# How a minibinder fits a YgjP-like metallopeptidase domain

The starting design is a 77-residue minibinder that lays two helices and a short strand against its target, a YgjP-like metallopeptidase domain-containing protein. All structures and binding outcomes here are computer predictions, not measurements.

Target sequence: MQVKIIRSARRRRTISAREVGGVIHLFIPAWTGQAEEQKHVEWARKKMDAKRRRRELKEKNADACIEKLAQKLNKEYFDGQLRWSEITYSTQQNSHMFGNCHPRAGIIRLSDRLLKMPKFVHDYVVMHELAHLKRRGHDKKFWDIVNRYPKTERARGYLMAVGLED

Starting binder: HLSEDERDELAARIYKQIKEIKKEDPEIKLDSDDSDDLVKLMLEKVSSGTSDKEIKEKLREEIERQFENGGLIYRLN

A model of the two together, with the target as the first chain:
Amino acid sequence: MQVKIIRSARRRRTISAREVGGVIHLFIPAWTGQAEEQKHVEWARKKMDAKRRRRELKEKNADACIEKLAQKLNKEYFDGQLRWSEITYSTQQNSHMFGNCHPRAGIIRLSDRLLKMPKFVHDYVVMHELAHLKRRGHDKKFWDIVNRYPKTERARGYLMAVGLED
Amino acid sequence: HLSEDERDELAARIYKQIKEIKKEDPEIKLDSDDSDDLVKLMLEKVSSGTSDKEIKEKLREEIERQFENGGLIYRLN
């Protein structure tokens, strides 16, 4: 995607980016050196790609599909007792995390990278994060819960091959 | 320094305020990634003793700053 650089004397310590007609408009301080400009271009491309991927997920109703799966797993493995506020895919970069849970907020995030993986792997990560609503750590009690999902060990093996260590 | 549990509890309070802001002002378009970024930023600016009202005011200030000129804003180091 093309990047149009717009220098502003009024900007001192901020950069911003927006997409206009398929072109990224990158607003930077007028004093920005060439090396820093290139870092900001890379930042802008990553941010706009993440925004585009988030929009595509919304158009596919992906968050509704993952909510439906989570309700099914809750009924099947947690006796319907789990409660959460929000479960969505995240397009944010994290090099080694496929899921995250904020238990107090009731918020669960899944990496959208899981959509390119086998369903049993995707579903394992959802199961794993749901279990964090009851157990914060990765102790024996936690694994006793997660192992109720029959394909947990196979999914862990797949993720280890992708480069994750647990 | 906050314990992991204290940080999670503070994060929950911040997420709640973001939801209230979105309800009060439907023109604010924050996806889940935006909300997660805001929470991370706010955890550096507030403490457990900060009131929900002050959290909300700081969030509104940051949202306005982030959407100035209709774009994403990132602070330079």

On the binder's first helix, Asp5 and Asp8 face the target's Arg104 and Arg136. Aspartates in and just before its second helix form salt bridges with target Lys47, Lys51 and Arg109. Its strand pairs with the target backbone at Ile15 and Ala17, beside target Trp43.

## The strand and the two helices

The first design changes serine 32 to proline and leucine 72 to valine, and predicted affinity increases. At the start of the second helix, Ser32 only grazes the target, whereas Pro32 rests against its Arg54, Thr88 and Arg109. On the strand, Val72 keeps the backbone hydrogen bond to target Ala17, while its packing moves from Lys51 to Trp43 and Lys47. Proline suits a helix's first turn and valine suits a strand, so either could be responsible. This design becomes the running best, the base for further mutations and comparisons.

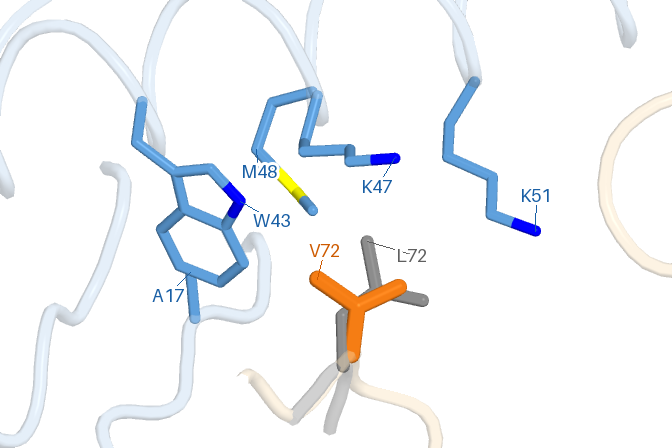
Leucine 72 to valine beside target Ala17, Trp43, Lys47 and Lys51, with the old side chain gray, the new one orange and target residues blue. The close-ups each come from a single predicted structure, whose polar contacts are dashed; some don't hold up in repeat predictions, and the text doesn't count them.

Changing aspartate 8 to glutamate, glutamine 66 to histidine and isoleucine 73 to methionine leaves the ranking about the same. Glu8 repeats the aspartate's contacts with target Arg104 and Arg136, and position 66, in the third helix, has no lasting contact either way. Met73 reaches target Ser16 as well as Thr14, to no evident benefit. The running best is unchanged.

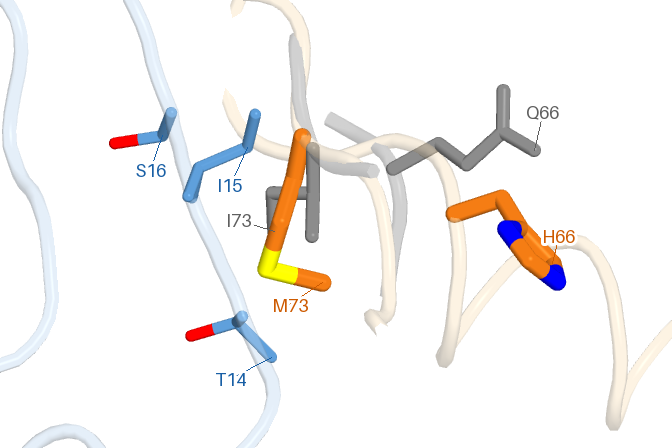
Isoleucine 73 to methionine and glutamine 66 to histidine, with target Thr14, Ile15 and Ser16.

A design with tyrosine 15 to lysine, aspartate 33 to tyrosine and asparagine 69 to glutamate ranks far worse and is dropped. It cannot be placed reliably on the target, so only the old contacts offer clues. Binder Tyr15 covers target His102, Ala105 and Ile107, Asp33 hydrogen bonds to target Ser90 and Thr91, and Asn69 hardly reaches the surface. Losing the aromatic packing or forcing a ring into a small polar site could each be costly.

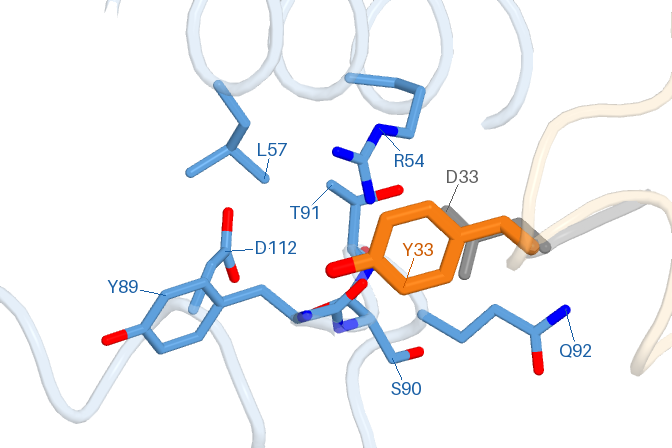
Aspartate 33 to tyrosine, laid onto the earlier design's pose, near target Ser90, Thr91 and Gln92.

With glutamate 9 to proline, asparagine 69 to glutamine and leucine 76 to methionine, predicted affinity decreases. The binder shifts, and salt bridges disappear between its position 9 and target Arg104, and between its Asp8 and target Arg136. Proline within a helix may well distort it. Just past the strand, Leu76 bonds to the backbone of target Arg13 and nestles against Thr14, Ile15 and Pro29, but Met76 merely brushes Arg13. Position 69 stays peripheral, and none of these mutations is kept.

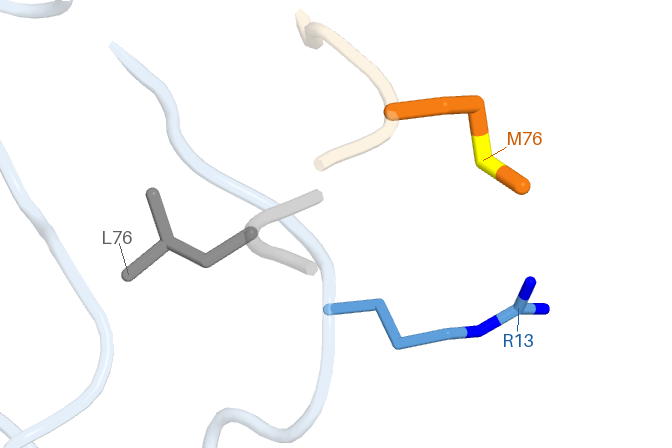
Leucine 76 to methionine near target Arg13, with the old binder laid onto the new pose.

The combination of glutamate 64 to valine, glutamine 66 to histidine and tyrosine 74 to methionine is favored by the calculation and becomes the running best. Neither third-helix position holds a contact with the target. Met74, like the tyrosine, pairs with target Ile15 and leans on Trp43, while nearby binder Val72 gains packing against target Ala17, Met48 and Lys51. A flexible side chain may let the strand settle more closely, though its effect is not isolated.

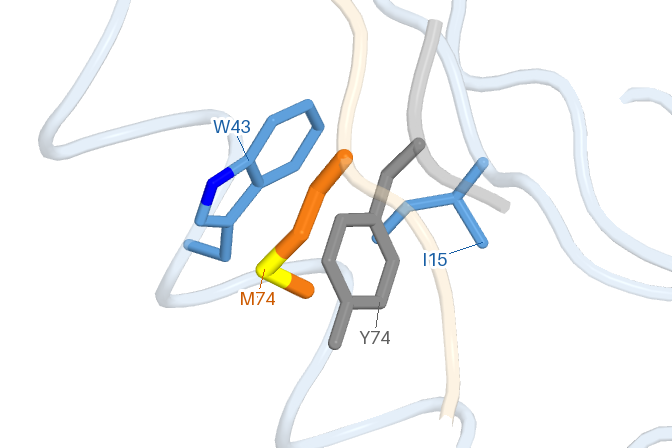
Tyrosine 74 to methionine beside target Ile15 and Trp43.

Mutating aspartate 8 to valine, isoleucine 73 to valine and methionine 74 to phenylalanine gives a design predicted to bind much more weakly. Val8 still touches target Arg104 but cannot form the salt bridge to Arg136, and binder Asp5 loses its bridge to Arg104. The shorter Val73 gives up target Ser16, while Phe74 keeps the methionine's contacts. Lost charge pairing and thinner strand packing are both plausible causes, and the running best stands.

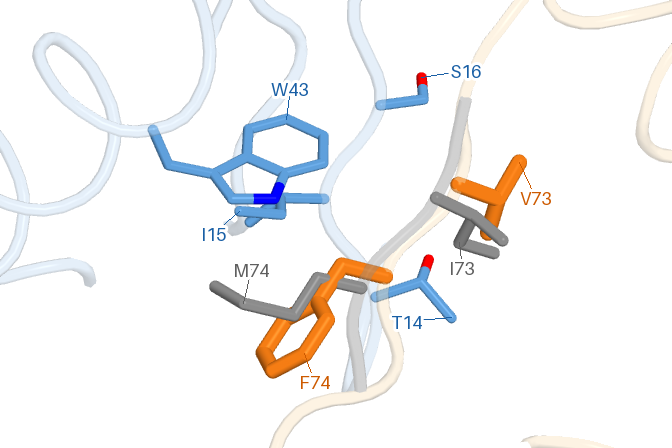
Methionine 74 to phenylalanine and isoleucine 73 to valine, with target Thr14, Ile15, Ser16 and Trp43.

## Around the target's His102 and Arg109

Aspartate 8 to glutamate returns with alanine 11 to isoleucine and serine 35 to lysine, and the design is predicted to bind more tightly. Glu8 stays against target Arg104 but exchanges the Arg136 salt bridge for a hydrogen bond to His102. Where the small alanine and serine make no lasting contact, Ile11 lies against target His102 and Lys35 pairs with target Glu86. Since Glu8 brought no gain in its earlier combination, these added contacts may matter more. All three mutations join the running best.

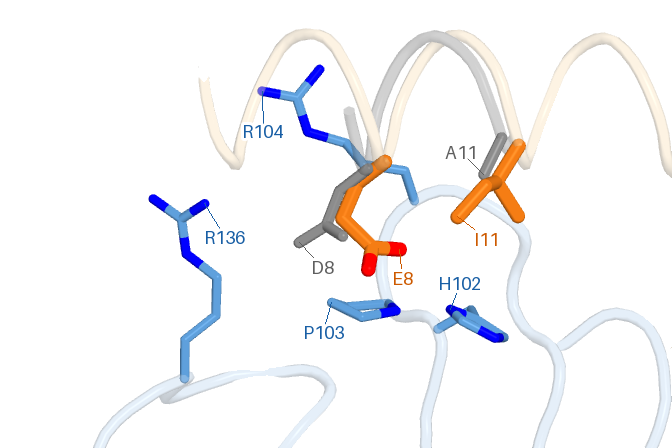
Aspartate 8 to glutamate and alanine 11 to isoleucine, with target His102, Pro103, Arg104 and Arg136.

Alanine 12 to arginine, aspartate 36 to asparagine and glutamate 68 to phenylalanine are together strongly disfavored by the calculation and are discarded. Asn36 hydrogen bonds to target Gln92 and Arg109 but lacks the aspartate's salt bridge to Arg109. Arg12 keeps the alanine's contacts with target Arg104 and Ala105, and loop position 68 stays clear of the interface. Each mutation makes the binder more positive, which probably suits this arginine-rich surface poorly.

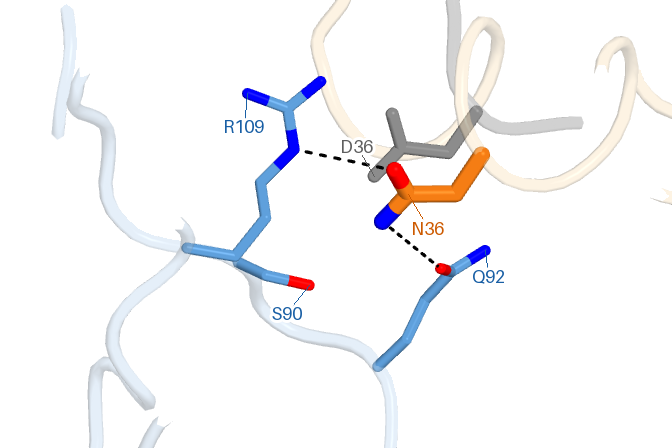
Aspartate 36 to asparagine near target Ser90, Gln92 and Arg109.

The next design, with tyrosine 15 to tryptophan, proline 32 to aspartate and valine 72 to isoleucine, ranks worse and is set aside. Trp15 meets target Ile107 just as tyrosine does. Asp32 gains a salt bridge to target Arg54 but sits near the target's acidic Asp63 and Glu86, and binder Lys35 loses its bridge to Glu86. Ile72 retains the backbone pairing but no longer packs against target Ala17 or Lys51. Charge repulsion or a poorer strand fit could account for the decline.

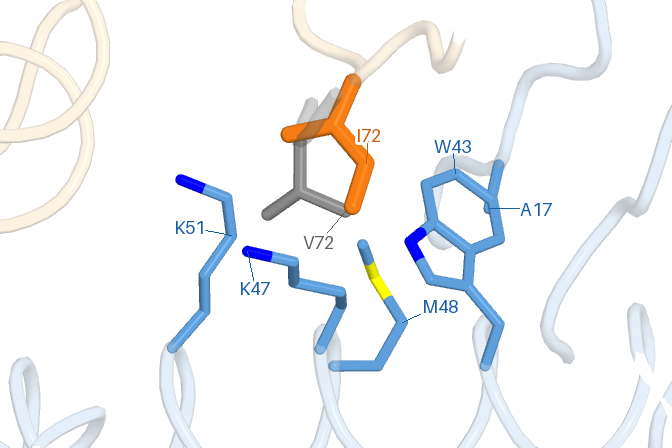
Valine 72 to isoleucine among target Ala17, Trp43, Lys47, Met48 and Lys51.

## The loop between the helices and the strand's edge

After isoleucine 28 to valine, isoleucine 73 to methionine and arginine 75 to asparagine, predicted affinity is essentially unchanged. So are the contacts: loop position 28 stays off the target, Met73 covers target Thr14 and Ser16 as isoleucine does, and position 75 only skims target Arg13 and Thr14. The mutations appear tolerated but are not carried forward.

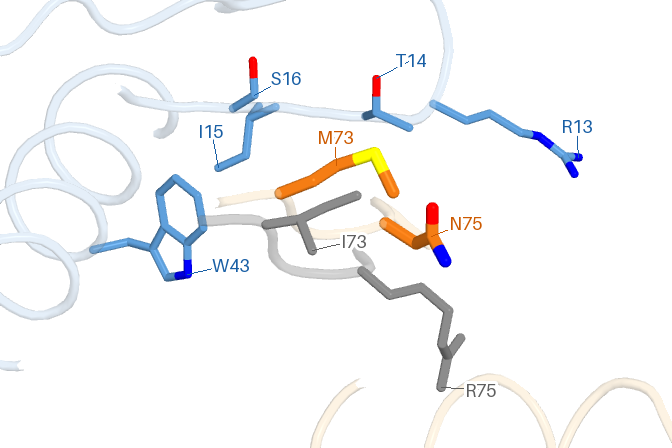
Isoleucine 73 to methionine and arginine 75 to asparagine, with target Arg13, Thr14, Ile15 and Ser16.

Switching glutamate 8 to aspartate, lysine 19 to tyrosine and aspartate 31 to tyrosine lowers predicted affinity, so the running best stays. Asp8 regains the salt bridge to target Arg136 but gives up His102, and Tyr19 loses the lysine's faint contact with target Ser85. In the loop, Tyr31 lies along target Arg54 and Arg55, without the aspartate's salt bridge to Lys51. That packing may be a poor substitute for charge pairing, although the other mutations could contribute.

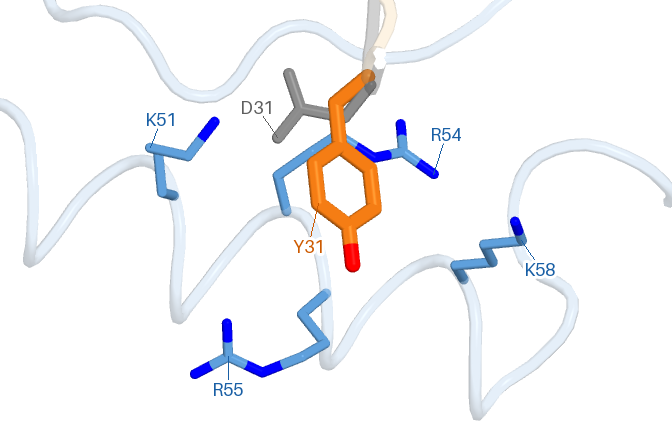
Aspartate 31 to tyrosine near target Lys51, Arg54, Arg55 and Lys58.

## Acidic residues facing the target's arginines

A design carrying aspartate 5 to lysine, proline 32 to threonine and aspartate 36 to leucine ranks far below the running best and is not kept. Asp5 bridges target Arg104 and Arg136, whereas Lys5 puts a like charge beside Arg104. Leu36 still touches target Arg109 but cannot pair with its charge. Thr32 adds hydrogen bonds to target Glu86, Thr88 and Arg109, which apparently do not make up for the lost salt bridges.

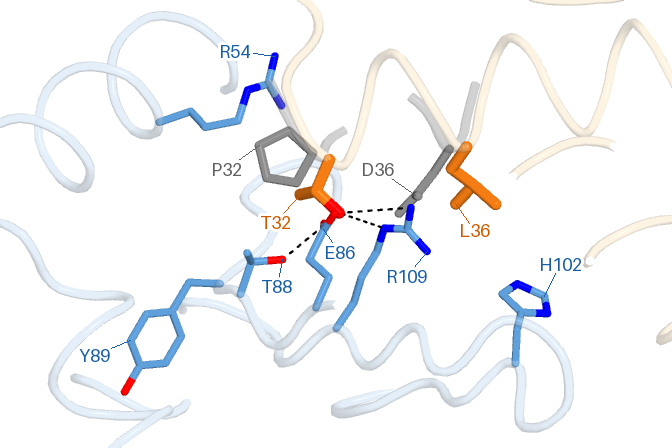
Proline 32 to threonine and aspartate 36 to leucine, with target Arg54, Glu86, Thr88 and Arg109.

Pairing aspartate 33 to proline with aspartate 36 to lysine makes predicted affinity fall sharply. No dependable bound arrangement emerges, and both mutations are dropped. Judging from the old contacts, proline cannot supply Asp33's side-chain hydrogen bonds to target Ser90 and Thr91, and lysine would turn an attraction to target Arg109 into a repulsion.

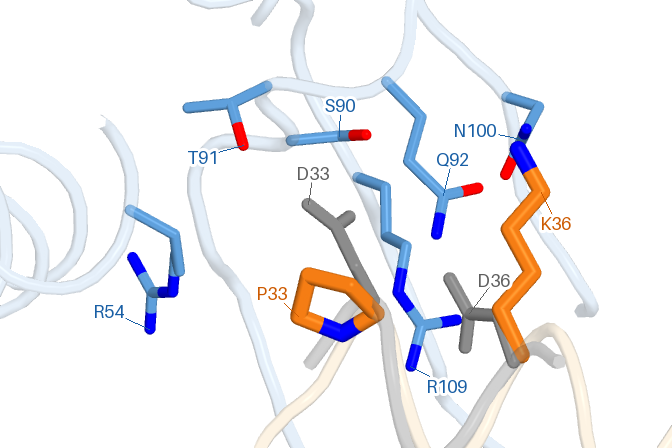
Aspartate 33 to proline and aspartate 36 to lysine, with target Ser90, Thr91, Gln92 and Arg109.

With aspartate 5 to glutamate and leucine 41 to proline, the binder is predicted to bind more weakly, and neither is retained. Glu5 keeps the salt bridge to target Arg104 but misses Arg136. Leu41's slight contact with target Thr14 vanishes, as does binder Asp31's bridge to target Lys51. The longer acid may fit less well between the arginines, or proline may disturb the second helix.

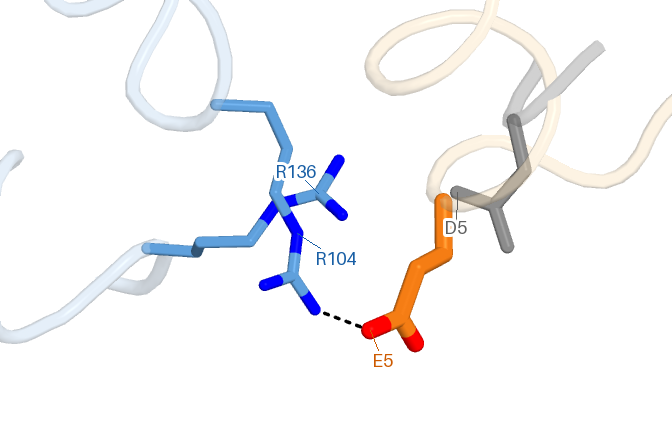
Aspartate 5 to glutamate beside target Arg104 and Arg136.

Glutamate 8 to valine, glycine 70 to glutamine and isoleucine 73 to alanine yield a design that the calculation heavily disfavors, and it is rejected. Its placement is too uncertain to reveal new contacts. Valine would forfeit Glu8's hydrogen bond to target His102, and alanine would remove much of Ile73's packing against target Thr14 and Ser16. Gly70 scarcely meets target Lys51, but its flexibility may help the loop lead into the strand.

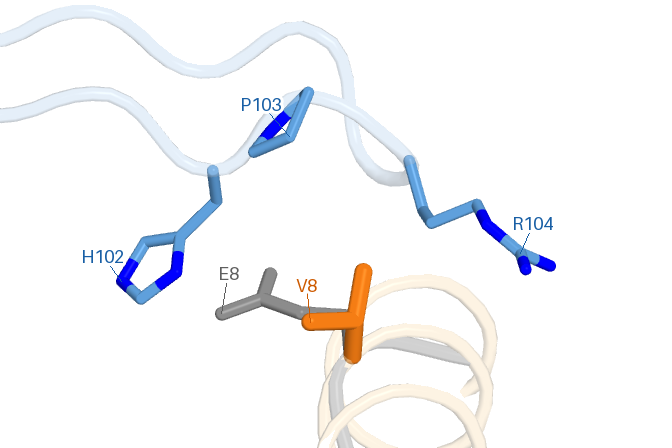
Glutamate 8 to valine, laid onto the earlier design's pose, near target His102, Pro103 and Arg104.

## The whole interface

The best design overall carries Glu8, Ile11, Pro32, Lys35, Val64, His66, Val72 and Met74. It ranks far better than the start, and its interface is predicted with confidence.

Final binder: HLSEDEREELIARIYKQIKEIKKEDPEIKLDPDDKDDLVKLMLEKVSSGTSDKEIKEKLREEIVRHFENGGVIMRLN

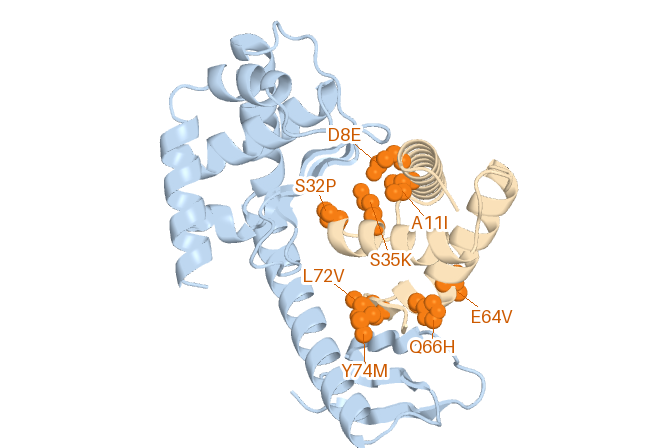
The final complex, with the target pale blue, the binder pale orange and the side chains that differ from the start as orange spheres.

The predictions favor a binder that meets this basic target with well-placed acids: Asp5 and Glu9 at target Arg104, Asp31 and Asp34 at Lys51, Asp36 at Arg109, and Asp37 at Lys47. Local charge matters too, as binder Lys35 pairs with target Glu86. The favored helices offer Glu8 and a hydrophobic Ile11 to target His102, an aromatic Tyr15 to Ile107, a compact, uncharged Pro32 to Thr88, and a hydrogen-bonding Asp33 to Ser90 and Thr91. Along the strand and just beyond, the predictions favor backbone pairing supported by hydrophobic side chains: valine at binder position 72, isoleucine or methionine at 73, methionine at 74 and leucine at 76.

Because the mutations come in groups, these individual preferences remain inferences. The calculations argue against removing the acids at binder positions 5, 8, 31, 33 or 36, adding positive charge beside target Arg104, shrinking binder residue 73, or placing proline in the body of a helix.